The starting design was a 126-residue nanobody that rested all three of its CDR loops against a YlxR domain-containing protein from Calidithermus.

Target sequence: MKPKHVPERMCVACRRRRPKRELLRIVLTSEGPVIDPTGKKPGRGAYVCPDEAECWAEKKLRRFAGAKAATLSQALFTLLGPAVSEKPSS

Starting nanobody: EVQLQASGGGLVQAGGSLRLSCAASGRTSSTFNTAWFRQAPGKEREFVTAIHLIFGITSYTDSVKGRFTISRDNAKNTVYLEMNSLKPEDTAVYYCATSKYFGTYDLVTPDDYNYWGQGTQVTVSS

The predicted pose of the binder on its target:
Amino acid sequence: MKPKHVPERMCVACRRRRPKRELLRIVLTSEGPVIDPTGKKPGRGAYVCPDEAECWAEKKLRRFAGAKAATLSQALFTLLGPAVSEKPSS
Amino acid sequence: EVQLQASGGGLVQAGGSLRLSCAASGRTSSTFNTAWFRQAPGKEREFVTAIHLIFGITSYTDSVKGRFTISRDNAKNTVYLEMNSLKPEDTAVYYCATSKYFGTYDLVTPDDYNYWGQGTQVTVSS
């Protein structure tokens, strides 16, 4: 069995560690957090689960994004909501 | 956890066209990149094209650029491969695969993909 070196990062919302490549990178800029889909945007990065809508809630993001948490939450739901949509309780 | 069904293969004359479909079912909310690979007899499975399901960013291996187009239909959880100007060297079993990796990294090896469909045969005759 070959060892697989897979870097992990912690989701800023739920605090779970996951392979970095499974997470969505967010970069803090002077104008607030910006979603970084390529992982190449310069700056300090943070990571959020792109497949768990609970991680996009403003409340869960407030410690990371402060006053910009509502804006980040809205951006995440707009970007990811359709893709993570499971059948609701119907 | 994710099931993929590839379809649309067949026999076609050189210069012809085919459209392949890759329908996903199961827990698709955690997969973000879909690719087509192909395998000719006696050769290793090779990357053909990929699409990011959120951003729509696509990539193609050089030998198919300008002839093949990958696209998605989010409402149907289906990815398509439109193949035009087919050549005998395009003859292969075509596999779709999907990855839990979110970024738009260069995902060109089979090890980058978590879930695989059964193949669909494409045969291009002269």

All structures and effects on binding were computational judgments drawn from a model of the complex, not measurements. Residues are numbered sequentially along each chain.

In CDR1, Phe32 lay against target Pro50 and Asp51. In CDR2, Ile54 and Phe55 met target Leu79 and its surroundings. CDR3 gathered around target Arg21 and Glu22, while its Phe102 reached target Leu24, Pro50 and Leu80. Each candidate was built on the best design so far, the incumbent, and compared with it.

The first candidate was F55G+Y105Q. Phe55 had touched target Pro37 and Leu79, and Tyr105 target Arg21. The predicted interface was likely worse than the incumbent's. Gly55 made no lasting contact and Gln105 only grazed Arg21, so the loss of either aromatic surface could have been responsible.

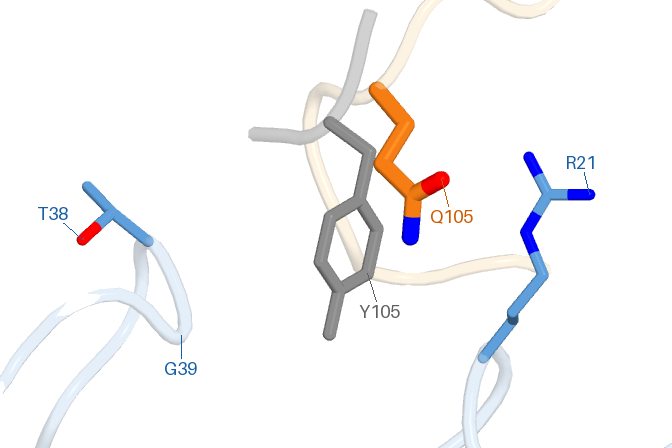
Y105Q beside target Arg21, Thr38 and Gly39, with the old side chain gray, the new one orange and target residues blue. Here and below, any dashes link polar atoms that lie close in one sampled model; the text follows the consensus of the predictions, so the two can differ.

F102E+Y113T changed Tyr113, which had no regular partner, and Phe102, which added a backbone hydrogen bond with target Arg21 to its nonpolar contacts. The pair appeared to impair predicted binding severely. The nanobody could no longer be placed reliably, plausibly because a carboxylate is costly to bury among leucines and proline.

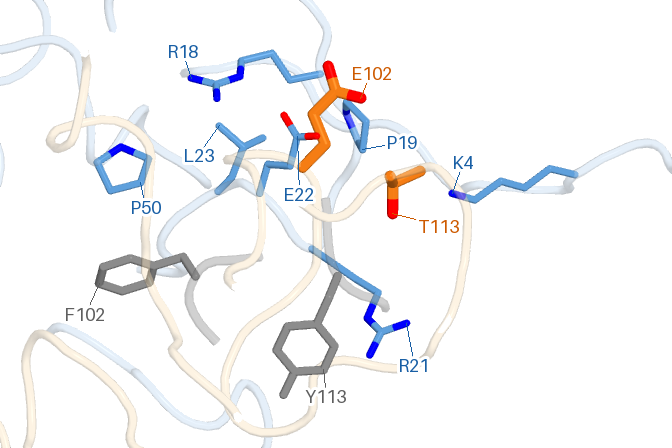
F102E+Y113T laid onto the earlier pose, with target residues including Arg21, Glu22 and Pro50.

F55I exchanged the ring lying on target Pro37 and Leu79 for a branched aliphatic group. Set against the incumbent, its computed binding was superior, and it was carried forward. Ile55 kept Pro37 but gave up Leu79. A compact hydrophobic group may have fitted more easily, though the contacts alone did not explain the gain.

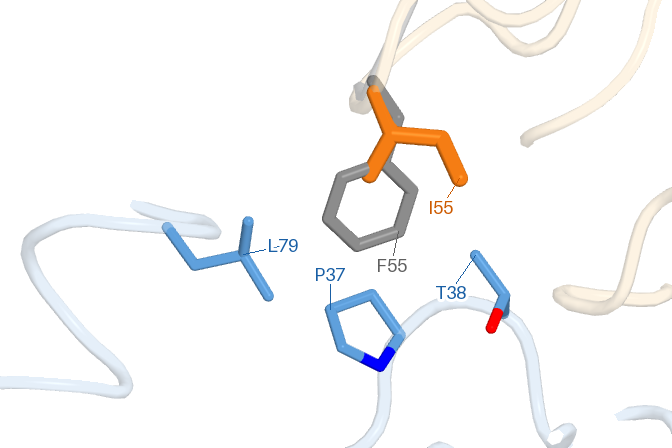
F55I with target Pro37, Thr38 and Leu79.

N114D put a charge on a CDR3 residue that had no consistent contact. In this binder, the replacement reduced predicted binding. Asp114 did form a salt bridge with target Lys2, which left the decline unexplained, although exposed ion pairs often repay little of the cost of shedding water.

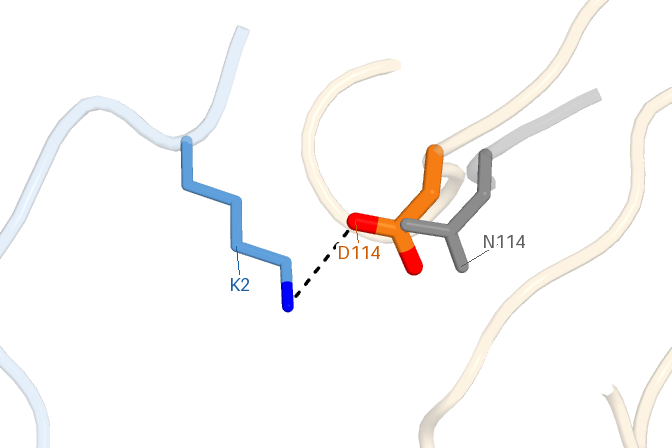
N114D with target Lys2.

I55F+K100N restored the ring where Ile55 touched target Pro37 and shortened Lys100, which leaned on target Glu22. Modelled binding strength seemed far lower than the incumbent's. Phe55 regained target Leu79 and Asn100 hydrogen-bonded to Glu22, but binder Phe102 lost a contact it had by then made with Pro37. Undoing the earlier gain probably explained part of the drop, and removing a positive charge beside Glu22 may have added to it.

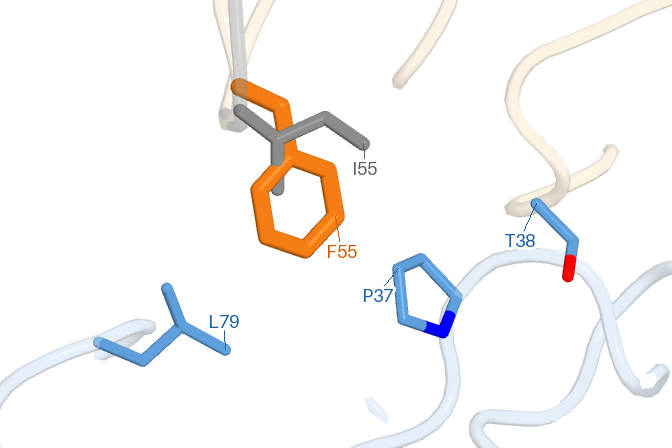
I55F with target Pro37, Thr38 and Leu79.

F102L+D112P altered the ring contacting target Leu24, Pro37, Pro50 and Leu80, along with the aspartate salt-bridged to target Arg21. The computed interface was likely much worse than the incumbent's, and no dependable pose emerged. Leucine may have filled the site poorly, while proline removed a charge and could have distorted the loop.

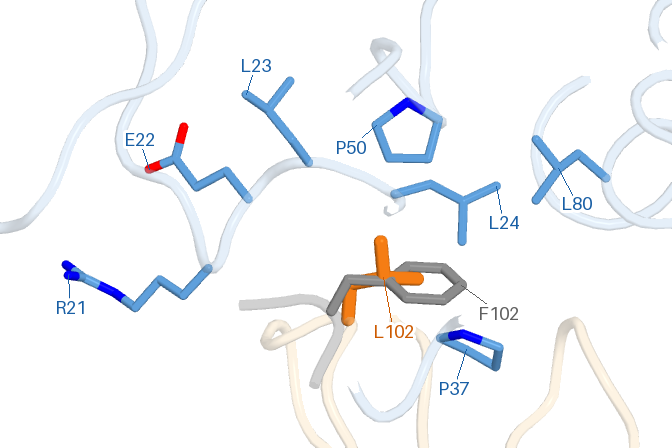
F102L among target residues including Leu24, Pro37, Pro50 and Leu80.

In K100L+Y101H, both original residues had touched target Glu22, and Tyr101 also lay along target Arg21. The pair appeared to weaken predicted binding greatly. Leu100 still met Glu22 and His101 hydrogen-bonded to Arg21, but the nanobody shifted and its Asp112 lost the salt bridge. That rearrangement probably outweighed the new bond.

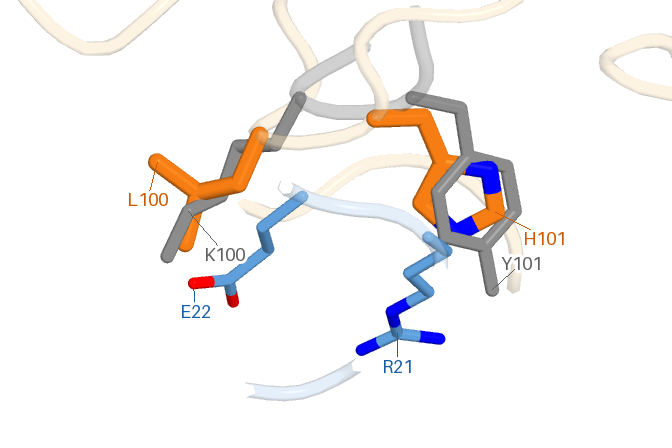
K100L+Y101H with target Arg21 and Glu22.

I55W+D112W placed tryptophans where Ile55 met target Pro37 and Asp112 paired with target Arg21. Compared with the incumbent, its modelled binding was far inferior. With no credible placement to inspect, crowding and the missing negative charge were both possible causes.

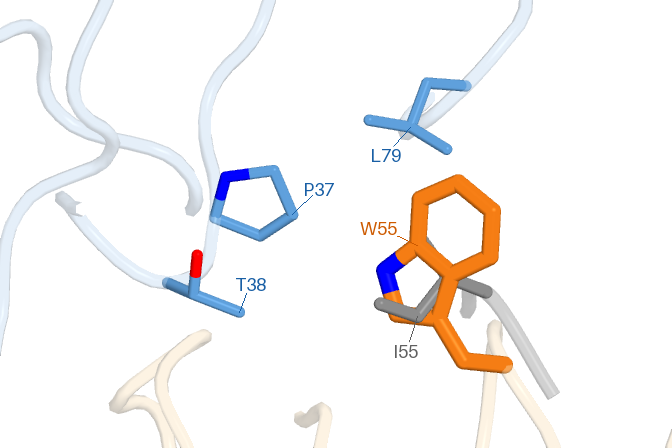
I55W with target Pro37, Thr38 and Leu79.

S29D+F102H changed a CDR1 serine that by then only brushed target Asp51, and the phenylalanine on the target's leucine and proline patch. The combination sharply reduced expected binding and left the pose uncertain. Histidine may have been too polar for that patch, and Asp29 may have repelled Asp51.

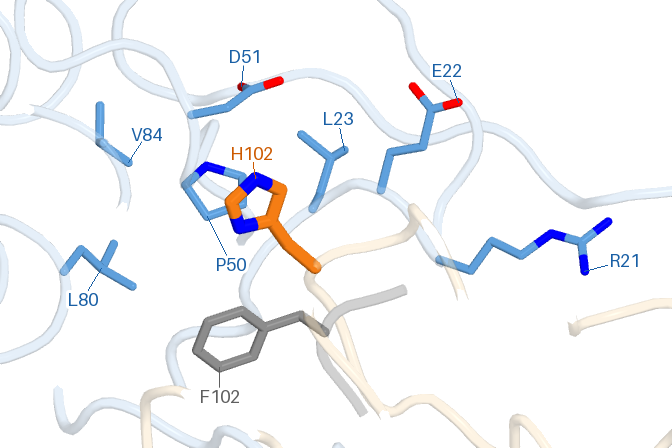
F102H among target residues including Arg21, Pro50 and Leu80.

S29G+G103T involved two glancing contacts, Ser29 with target Asp51 and Gly103 with target Arg21. Predicted binding strength seemed higher, and this candidate became the incumbent. Thr103 nestled against Arg21 and made a backbone-to-backbone hydrogen bond with it, while Gly29 skimmed target Asp51, Val84 and Ser85. The closer hold on Arg21 was a plausible cause, but neither replacement was tested alone.

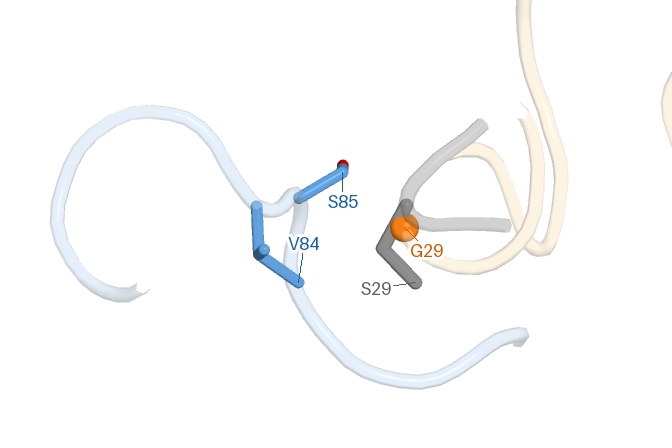
S29G with target Val84 and Ser85.

F102E+T103L replaced two neighbors whose backbones bonded to target Arg21, one of which also covered the nonpolar patch. The modelled interface was likely far poorer than the incumbent's. No trustworthy arrangement was found, again consistent with a charge being unwelcome at position 102, though Leu103 could have contributed.

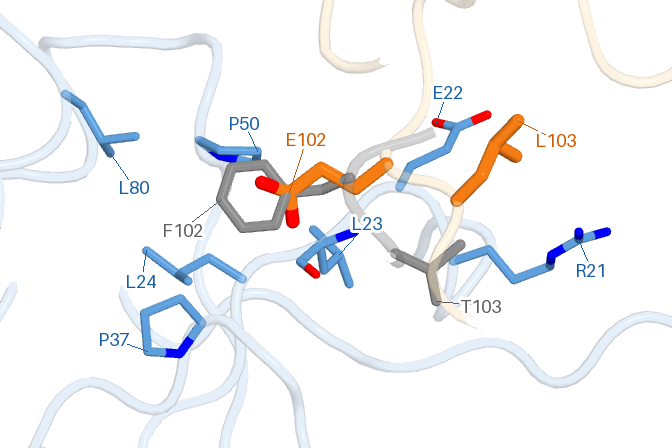
F102E+T103L laid onto the earlier pose, with target residues including Arg21, Leu24 and Pro50.

Y101L removed the ring that touched target Arg21 and Glu22. It appeared to leave predicted binding about the same, so the incumbent kept its tyrosine. Leu101 still lay against Arg21, and binder Phe102 picked up Glu22. Nonpolar contact with the arginine's long side chain apparently sufficed here.

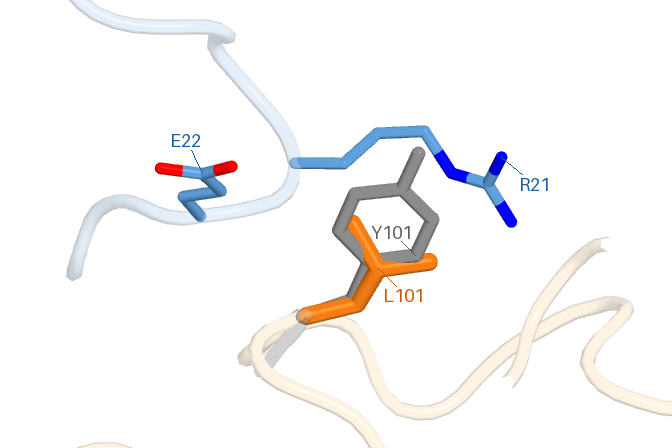
Y101L with target Arg21 and Glu22.

F102P+D106L changed the ring on the nonpolar patch and Asp106, which had a backbone hydrogen bond to target Arg21. Against the incumbent, its computed binding was greatly inferior, and the complex had no reliable geometry. Proline lacks both phenylalanine's reach and a backbone NH, so it may have disrupted packing and hydrogen bonding together, although the share due to Leu106 was unknown.

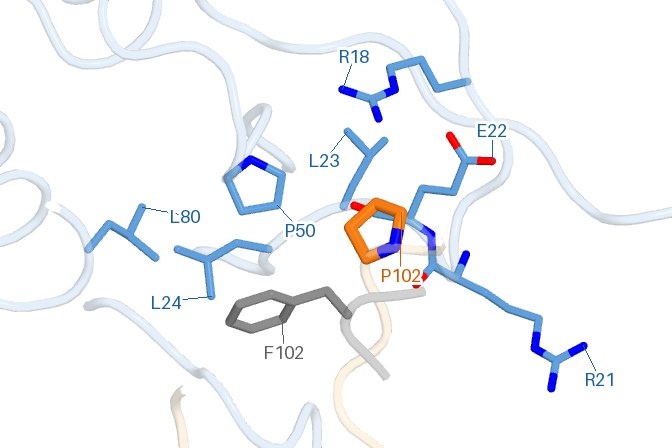
F102P laid onto the earlier pose, with target residues including Arg21, Leu24 and Leu80.

F32Y+Y105G altered Phe32, on target Pro50 and Asp51, and Tyr105, which by then rested on target Lys40. In this binder, the pair cut predicted binding steeply. Tyr32 barely reached its partners and Gly105 held none. The nanobody shifted, its Ile54 leaving target Leu79 and its Phe102 trading target Pro37 for Glu22 and Leu23. Either replacement might have unseated it.

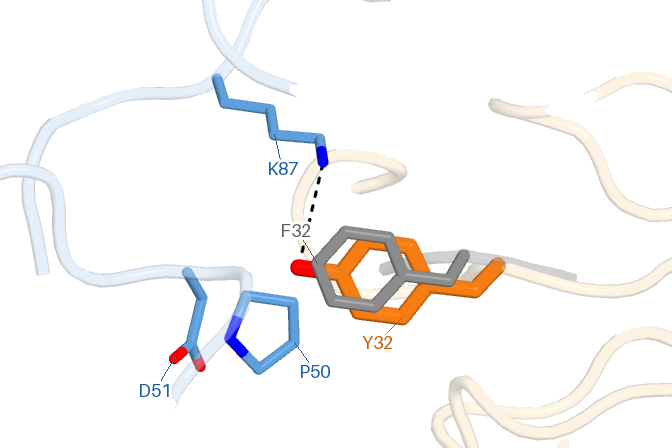
F32Y with target Pro50, Asp51 and Lys87.

F32Y alone added just a hydroxyl to the ring on target Pro50 and Asp51. Computed binding strength seemed far below the incumbent's, so this replacement was enough for a large loss. Tyr32 still touched Pro50 and hydrogen-bonded to the backbones of both target residues. Those bonds may not have repaid the cost of accommodating a polar group.

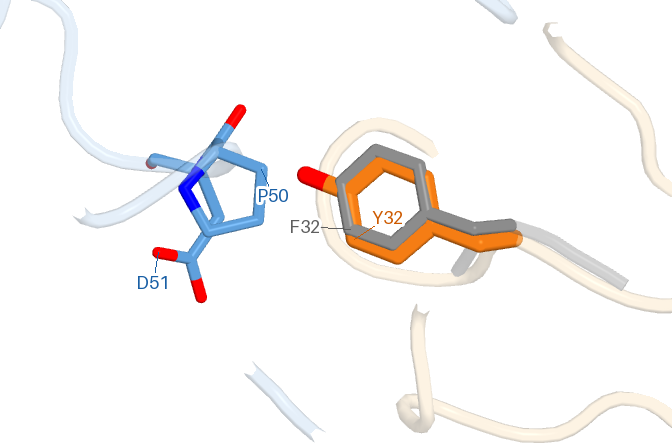
F32Y with target Pro50 and Asp51.

T104S+Y105D trimmed Thr104, which grazed target Pro37 and Thr38, and replaced the tyrosine on target Lys40. The predicted interface was likely better than the incumbent's, and both replacements were kept. Ser104 had no persistent contact, while Asp105 made a backbone hydrogen bond to target Arg21. An acidic group near this basic residue may have helped, but the two effects were not separated.

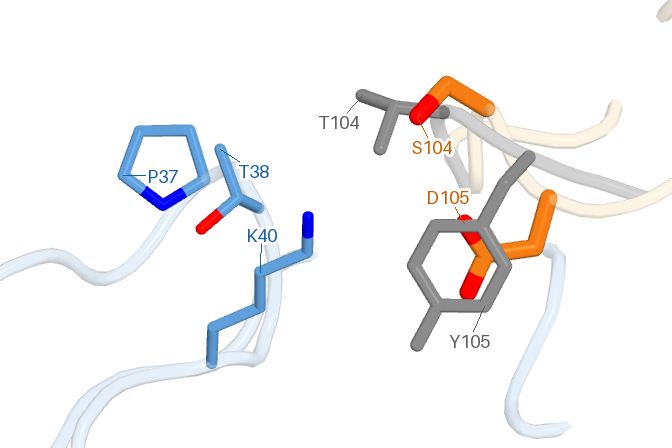
T104S+Y105D with target Pro37, Thr38 and Lys40.

The best design overall carried S29G+F55I+G103T+T104S+Y105D. Its interface was modelled with confidence, and its predicted binding was far better than that of the starting nanobody.

Final sequence: EVQLQASGGGLVQAGGSLRLSCAASGRTGSTFNTAWFRQAPGKEREFVTAIHLIIGITSYTDSVKGRFTISRDNAKNTVYLEMNSLKPEDTAVYYCATSKYFTSDDLVTPDDYNYWGQGTQVTVSS

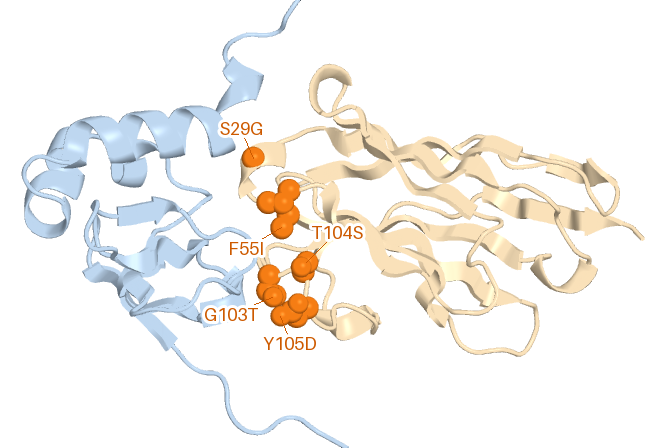
The final complex, with the target pale blue, the binder pale orange and side chains that differ from the start as orange spheres.

The predictions favored a binder that covered the target's nonpolar surface and surrounded its Arg21. The nonpolar cover came from Phe102 on target Leu24, Pro37 and Pro50, Phe32 on target Pro50 and Asp51, Ile54 on target Leu79 and Leu80, and a compact Ile55 on target Pro37 and Thr38. Around Arg21, the favored arrangement had backbone hydrogen bonds involving binder Phe102, Thr103 and Asp105, a salt bridge from Asp112, and either tyrosine or leucine at position 101.

The clearest things to avoid were tyrosine at binder position 32 and, less severely, aspartate at 114. Every candidate that replaced Phe102, Lys100 or Asp112 also fared far worse, though always with a second replacement present. An added hydrogen bond or salt bridge was not in itself a sign of better predicted binding.